The target is a winged helix-turn-helix DNA-binding protein from Halobacteriales.

Target sequence: MMMDRLTEQVAKEARDLQILQAVVDHHPIGIVRISKETGVPEHKVRYSLRMLENDGFIDPTQQGAVPAEDIDERVDDINAGLDELAERVDSLSSAADVVEAAAEPEA

Starting binder: SSIRRRLRAAYRKLILTALRLYVLELIESGASPEIINSATRFLREVAREFAAEDAAEEEEEEDDQ

Folding the sequences together gives this model.
Amino acid sequence: MMMDRLTEQVAKEARDLQILQAVVDHHPIGIVRISKETGVPEHKVRYSLRMLENDGFIDPTQQGAVPAEDIDERVDDINAGLDELAERVDSLSSAADVVEAAAEPEA
Amino acid sequence: SSIRRRLRAAYRKLILTALRLYVLELIESGASPEIINSATRFLREVAREFAAEDAAEEEEEEDDQ
């Protein structure tokens, strides 16, 4: 129940990052080319591009989407936020020893 | 480019962190050991694949520069 919601949120965020990567790599780039490059259906690409534009990661042009001028700073912000999240999850994992238990099978 | 590399790092970090959190939630929800071990094995496979891709990408960039 909570995992279903978390899985949906992560899939959405991962899709947004995949699409942003395609824009960084191939700009200017449009919906159809992004869909082919990422394997993401066109309607989801359109949605993600709208969210990325609203959040200030990309700008639309007549030739397609391009990265925002301050994309470097924004990517640093993404990584900083994810580092903080990873540290919080590591604290939980270490307390539960989840990774260690799986890494040492009894065979 | 530097932006490209940092963005791929963000993507991989999101995926791995989400998988770790997923495994934790399986444990807390009382999932069977078989399910937990399967999810953890998948996490480790993804982590290994990402590390291999990072190493290959670093070699390619050094050769280009």
């Amino acid at each position: 129940m909570m995992m279903d919601r978390l899985t949906e949120q992560v899939a959405k965020e991962a899709r947004d990052l995949q699409i942003l990567q395609a824009v960084v790599d191939h700009h200017p780039i449009g919906i159809v080319r992004i869909s082919k490059e990422t394997g993401v259906p066109e309607h989801k690409v359109r949605y993600s591009l709208r969210m990325l534009e609203n959040d200030g990661f990309i700008d639309p042009t007549q030739q397609g989407a391009v990265p925002a001028e301050d994309i470097d700073e924004r990517v640093d912000d993404i990584n900083a936020g994810l580092d903080e999240l990873a540290e919080r999850v590591d604290s939980l994992s270490s307390a539960a020893d989840v990774v260690e238990a799986a890494a040492e099978p009894e065979a | 480019s530097s932006i490209r590399r940092r963005l791929r790092a963000a993507y991989r970090k999101l995926i791995l962190t989400a998988l770790r959190l997923y495994v934790l939630e399986l444990i807390e929800s009382g999932a069977s050991p078989e399910i937990i071990n399967s999810a953890t094995r998948f996490l480790r496979e993804v982590a290994r694949e990402f590390a291999a891709e990072d190493a290959a990408e670093e070699e390619e960039e050094e050769d280009d520069q």

All structures and binding outcomes here are computational predictions, and none has been measured.

The first variant of our template, the starting binder, is Lys13Tyr + Arg20Thr. The binder's Lys13 and Arg20 form salt bridges with the target's Asp83 and Asp90, respectively. The change is predicted to be severely damaging, leaving no reliable bound structure. Both positive charges are gone, which probably matters opposite these acidic residues.

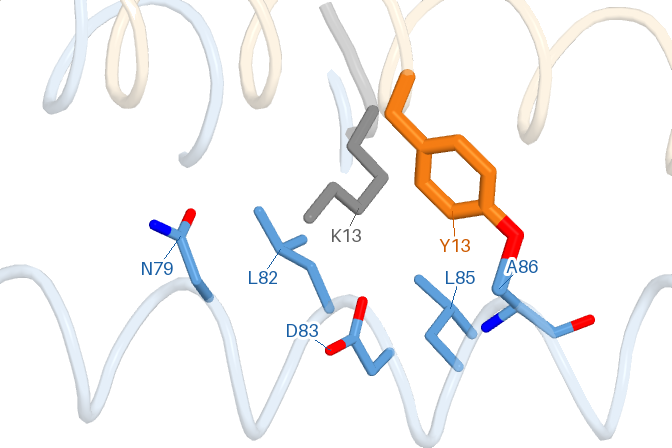
Lys13Tyr near the target's Asn79, Leu82 and Asp83, with the old side chain gray, the new one orange and target residues blue. Dashes in these pictures mark polar contacts in a single prediction; the text follows the consensus of the predictions, so the two can differ.

Ile3Lys + Leu7Asp changes two residues on the binder's first helix. Ile3 rests against the target's Val24, Ile71 and Asp72, and Leu7 against Leu20, Gln21, Val24 and Val75. Predicted binding diminishes sharply, and the binder cannot be placed with confidence. Burying charges in this largely hydrophobic patch is likely costly.

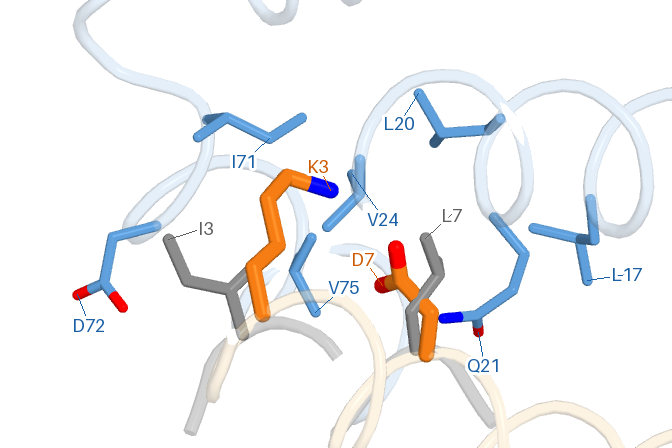
Ile3Lys + Leu7Asp overlaid on the template's pose, near the target's Leu20, Val24, Ile71 and Val75.

In Arg4Gln + Thr17Ile + Ala18Leu, the original arginine pairs with the target's Asp25, the threonine touches Leu85 and Val89, and the alanine touches Val10. This variant is predicted to boost binding greatly and becomes the template. Gln4 hydrogen-bonds to Asp25, Ile17 meets Leu85 and Ala86, and Leu18 spans Thr7, Val10 and Ala11. Fuller hydrophobic packing is a plausible reason, though no mutation can be credited alone.

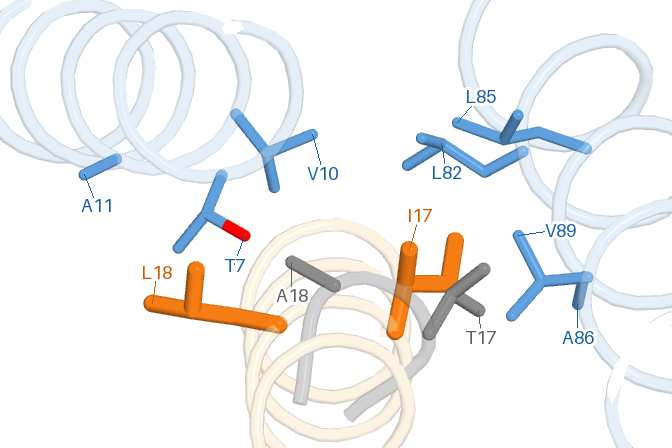
Thr17Ile and Ala18Leu beside the target's Thr7, Val10, Ala11, Leu85 and Ala86.

Next comes Ile3Lys + Leu14Lys + Arg20Lys. Ile3 contacts the target's Ile71 and Asp72, Arg20 pairs with Asp90, and Leu14 nestles among Val10, Glu13, Ala14, Leu17 and Leu82. The combination is predicted to be highly damaging. Lys20 keeps the salt bridge and Lys14 gains one with Glu13, but the binder shifts and position 14 loses Val10, Ala14 and Leu17. An ion pair seems a poor trade for that packing.

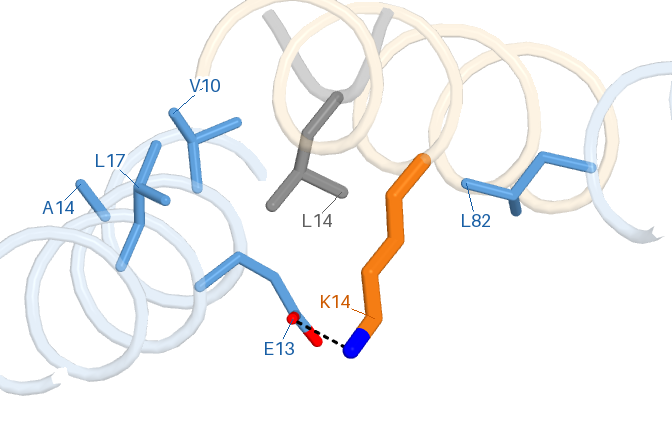
Leu14Lys among the target's Val10, Glu13, Ala14, Leu17 and Leu82.

Arg6Lys + Tyr11Gln replaces an arginine that bridges the target's Asp72 and Asp76 and a tyrosine lying on Ala14 and Gln18. The pair is predicted to be advantageous, so both mutations join the template. Lys6 retains the salt bridges and adds packing against Val75, while Gln11 touches Leu17 and hydrogen-bonds to Gln21. The slimmer side chains may simply fit more closely.

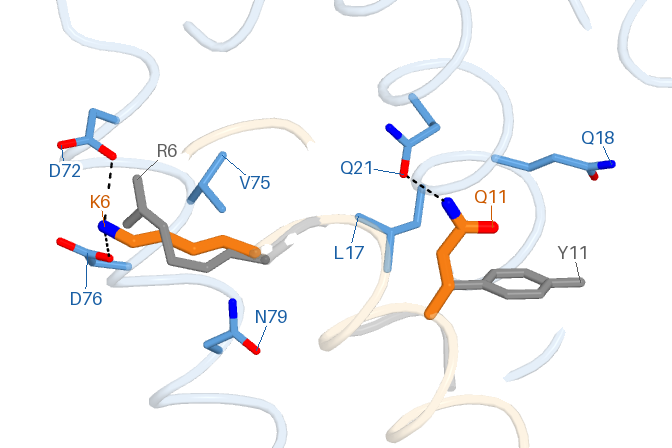
Arg6Lys and Tyr11Gln with the target's Leu17, Gln21, Asp72, Val75 and Asp76.

With Ile3Phe + Gln4Asn, we alter the isoleucine on the target's Val24, Ile71 and Asp72 and the glutamine bonded to Asp25. Binding is predicted to diminish. Phe3 keeps the same partners, but Asn4 loses the hydrogen bond, perhaps because it is one carbon shorter.

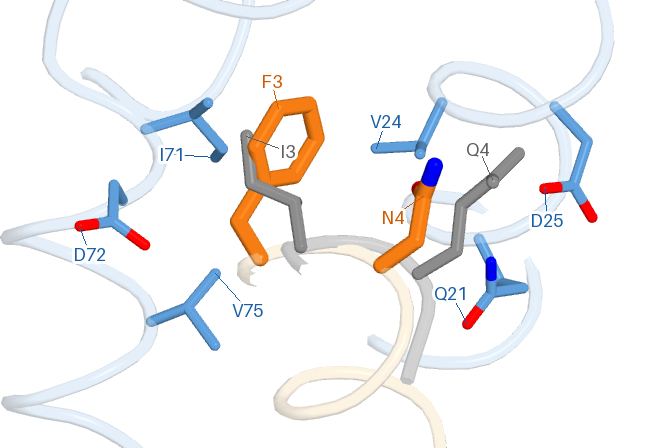
Ile3Phe and Gln4Asn near the target's Val24, Asp25, Ile71 and Asp72.

The binder's Ile17 now contacts the target's Val10, Leu85 and Ala86, while Leu24 covers Met3, Leu92 and Ser93. Mutating them to give Ile17Val + Leu24Phe is predicted to be damaging. The smaller valine no longer reaches Val10, and the phenylalanine retains only Met3, suggesting that shape matters as well as hydrophobicity.

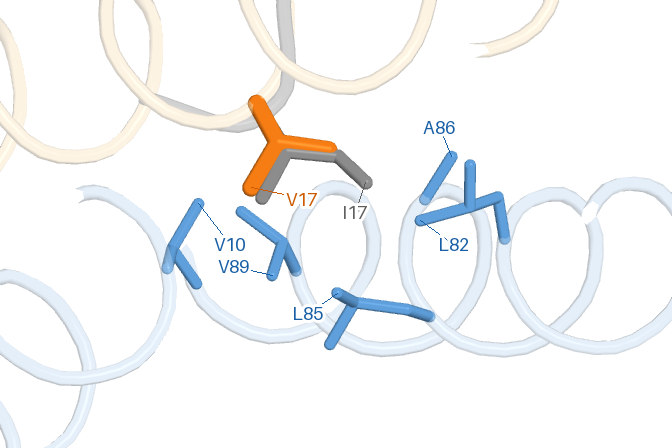
Ile17Val beside the target's Val10, Leu85 and Ala86.

Leu14Ile + Glu25Arg changes the leucine in the middle of the interface and a glutamate that touches the target's Met3, hydrogen-bonds to Thr7 and sits near Asp4. This is predicted to boost binding, and both mutations are carried forward. Ile14 keeps all the leucine's partners, while Arg25 forms a salt bridge with Asp4. Turning repulsion into attraction is the likelier explanation, although the two were not tried separately.

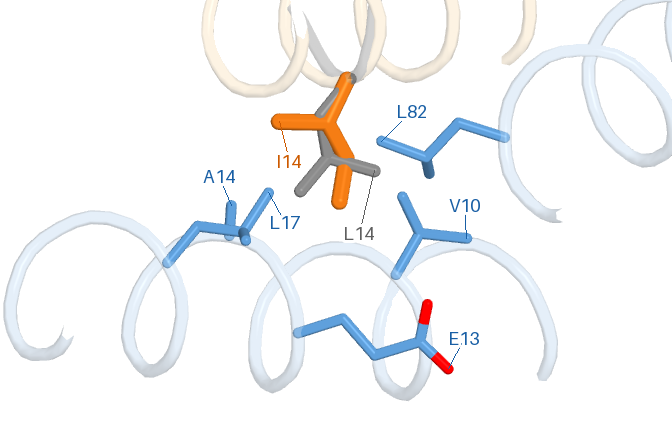
Leu14Ile surrounded by the target's Val10, Glu13, Ala14, Leu17 and Leu82.

In Lys6Glu + Leu7Thr, the outgoing lysine pairs with the target's Asp72 and Asp76, and the leucine fills the patch around Leu20, Val24 and Val75. The variant is predicted to be severely damaging, with no dependable bound arrangement. Glutamate would face like charges, and threonine would offer less hydrophobic bulk, so either could be responsible.

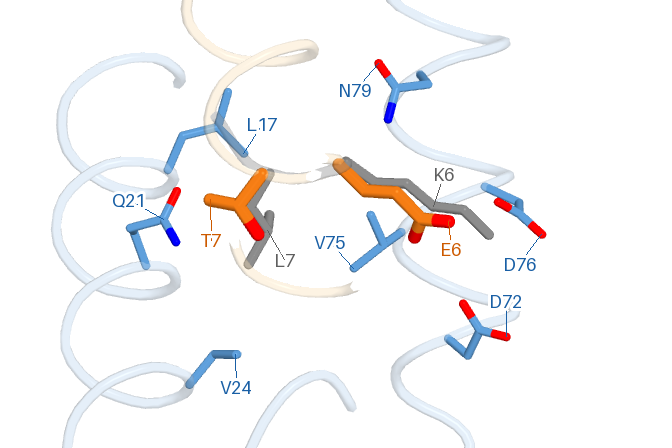
Lys6Glu + Leu7Thr overlaid on the template's pose, near the target's Val24, Asp72, Val75 and Asp76.

Ala10Ile + Lys13Glu involves an alanine that just grazes the target's Leu17, Ile78, Asn79 and Leu82, and the lysine that engages Asn79, Leu82 and Asp83. Predicted binding diminishes drastically, and no convincing complex emerges. Glu13 probably repels Asp83, and isoleucine may crowd the space that alanine occupied.

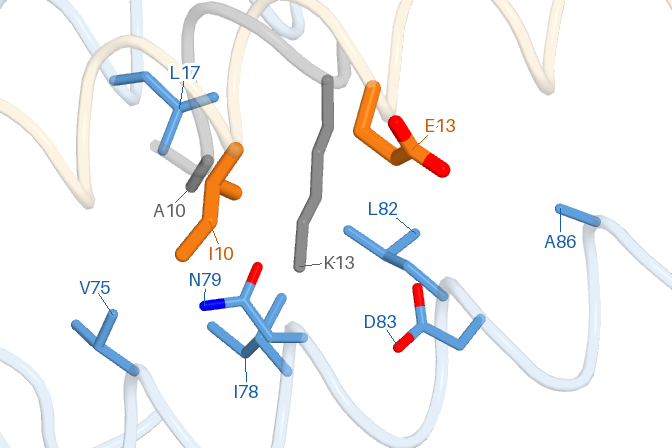
Ala10Ile and Lys13Glu near the target's Leu17, Ile78, Asn79, Leu82 and Asp83.

Pro33Glu + Asn37Ser lies on the binder's second helix, where neither original residue has a consistent target partner. It is predicted to be tolerated, with essentially no change, and the template stays as it is. The replacements find no steady partners either, presumably explaining the lack of effect.

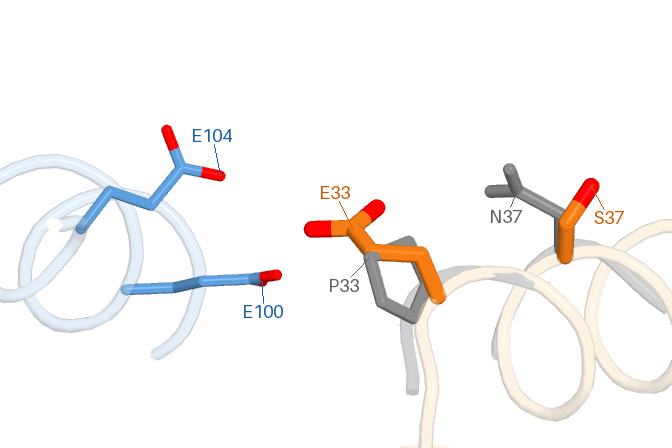
Pro33Glu and Asn37Ser, shown with the target's Glu100 and Glu104.

Lys6Arg + Glu49Arg restores arginine opposite the target's Asp72 and Asp76 and replaces a glutamate with no stable target contact. Binding is predicted to stay about level, and neither mutation is adopted. Arg6 preserves the salt bridges but gives up packing on Val75, while Arg49 makes no lasting contact. Either positive residue appears to serve at position 6, hinting that Gln11 mattered more in the earlier gain.

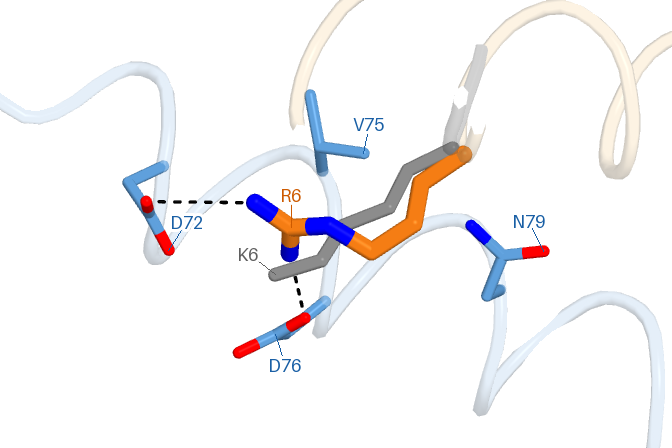
Lys6Arg beside the target's Asp72, Val75, Asp76 and Asn79.

In Arg8Phe + Arg20Leu + Glu28Asp, Arg8 starts with a backbone hydrogen bond to the target's Gln21, Arg20 engages Val89 and Asp90, and Glu28 brushes Met1 and Met3. The prediction is that this diminishes binding. Phe8 keeps the hydrogen bond and Asp28 remains peripheral. Leu20 touches Val89 and Asp90 but cannot form a salt bridge, which may be the main cost.

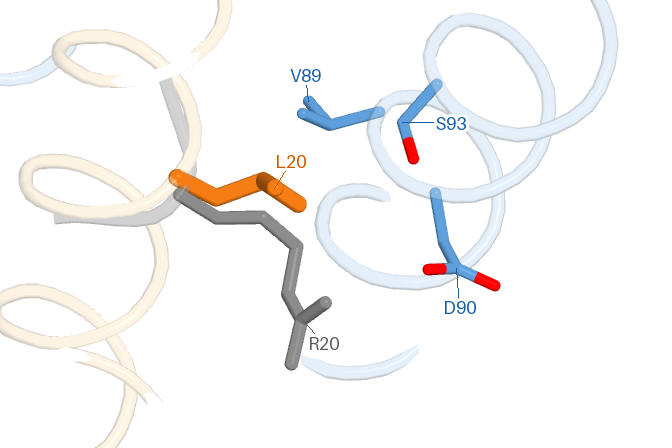
Arg20Leu near the target's Val89, Asp90 and Ser93.

Ile3Thr + Ile35Glu swaps the isoleucine on the target's Val24, Ile71 and Asp72, plus one without a regular target partner. The pair is predicted to be tolerated but brings no gain, so the template stands. The binder's Thr3 loses Val24, keeps Ile71 and hydrogen-bonds to Asp72, apparently an even exchange. Glu35 forms no steady contact.

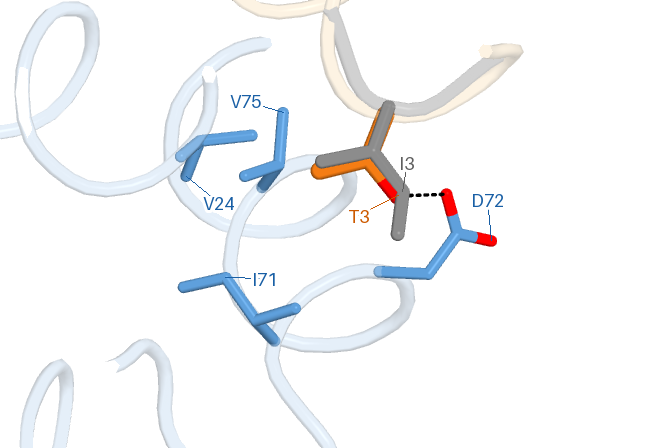
Ile3Thr with the target's Val24, Ile71, Asp72 and Val75.

Leu21Phe + Glu28Val changes a leucine set against the target's Leu6, Val10 and Val89, and the glutamate skimming Met1 and Met3. This variant is predicted to be damaging. Phe21 trades Leu6 for Met3, Val28 has no consistent partner, and the binder's Ile14, Leu18 and Leu24 all lose some packing. The ring may be too bulky for the helix to settle closely.

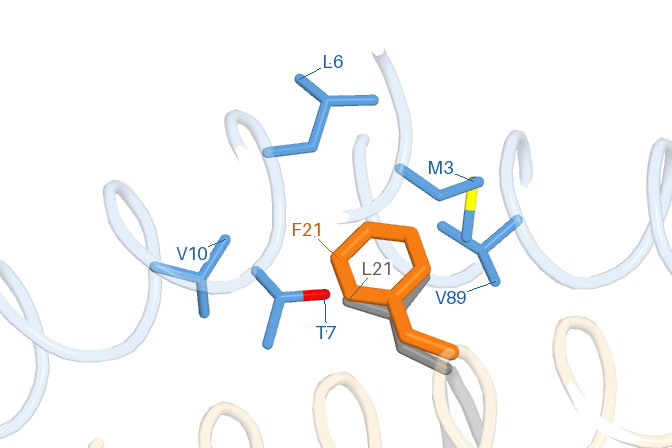
Leu21Phe among the target's Met3, Leu6, Val10 and Val89.

For Gln4Tyr + Lys13His, the original residues supply hydrogen bonds to the target's Asp25 and Asn79 and a salt bridge to Asp83. Binding is predicted to diminish greatly. Tyr4 leans on Val24 and His13 on Leu82 and Asp83, but those polar interactions all vanish, as do backbone hydrogen bonds from the binder's Lys6 and Arg8. Packing alone seems unable to replace them.

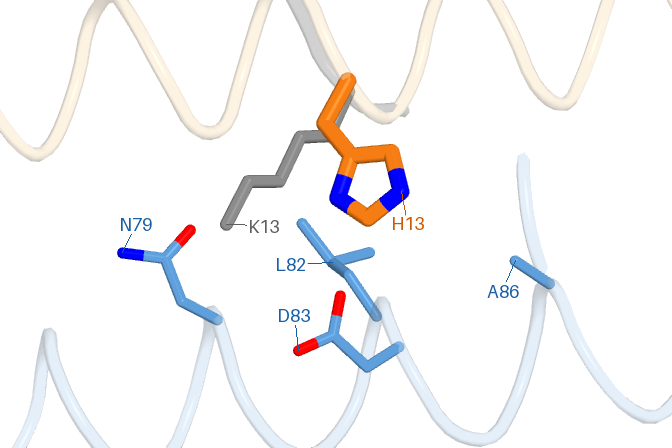
Lys13His beside the target's Asn79, Leu82 and Asp83.

Ser1Asn + Ile3Thr + Glu60Ala alters the isoleucine at the target's Val24, Ile71 and Asp72, along with two residues lacking stable target contacts. The set is predicted to be tolerated, with little difference, and is not kept. Thr3 again hydrogen-bonds to Asp72, probably offsetting lost packing, while Asn1 and Ala60 remain uninvolved.

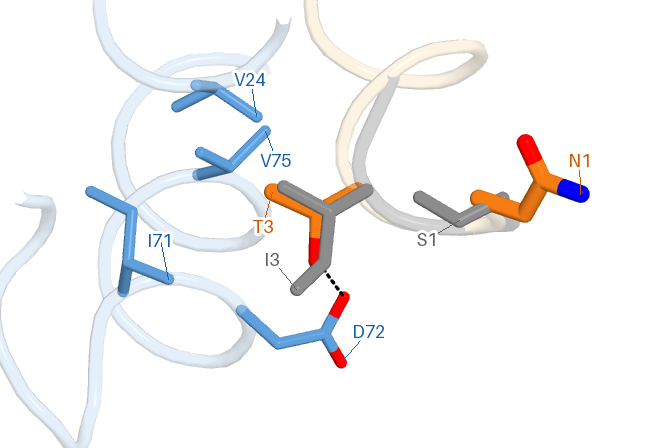
Ser1Asn and Ile3Thr, shown with the target's Val24, Ile71, Asp72 and Val75.

The best design is therefore the template carrying Arg4Gln + Arg6Lys + Tyr11Gln + Leu14Ile + Thr17Ile + Ala18Leu + Glu25Arg, which is predicted to bind far better than the starting binder.

Final binder: SSIQRKLRAAQRKIILILLRLYVLRLIESGASPEIINSATRFLREVAREFAAEDAAEEEEEEDDQ

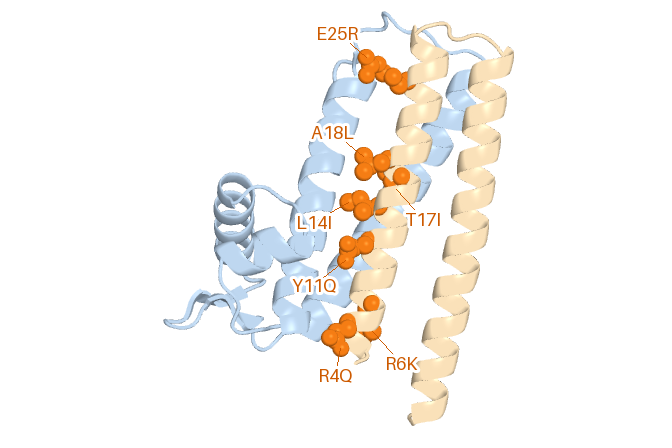
The final complex, with the target pale blue, the binder pale orange and side chains that differ from the start as orange spheres.

Against this target, the predictions favor a single binding helix with an aliphatic stripe: leucine at binder positions 7, 18, 21 and 24, and isoleucine at 14 and 17. Alongside it, they favor positive residues at 6, 13, 20 and 25, facing the target's Asp72 and Asp76, Asp83, Asp90 and Asp4, respectively. Glutamines at binder positions 4 and 11 suit hydrogen bonding to the target's Asp25 and Gln21. Position 3 accepts isoleucine or threonine, and the second-helix sites tried appear permissive.

Since mutations came in groups, the warnings are inferences too. The predictions argue against charges in the stripe, shrinking positions 7 or 17, aromatic rings at 21 or 24, and removing or reversing the positive charges that face the target's aspartates.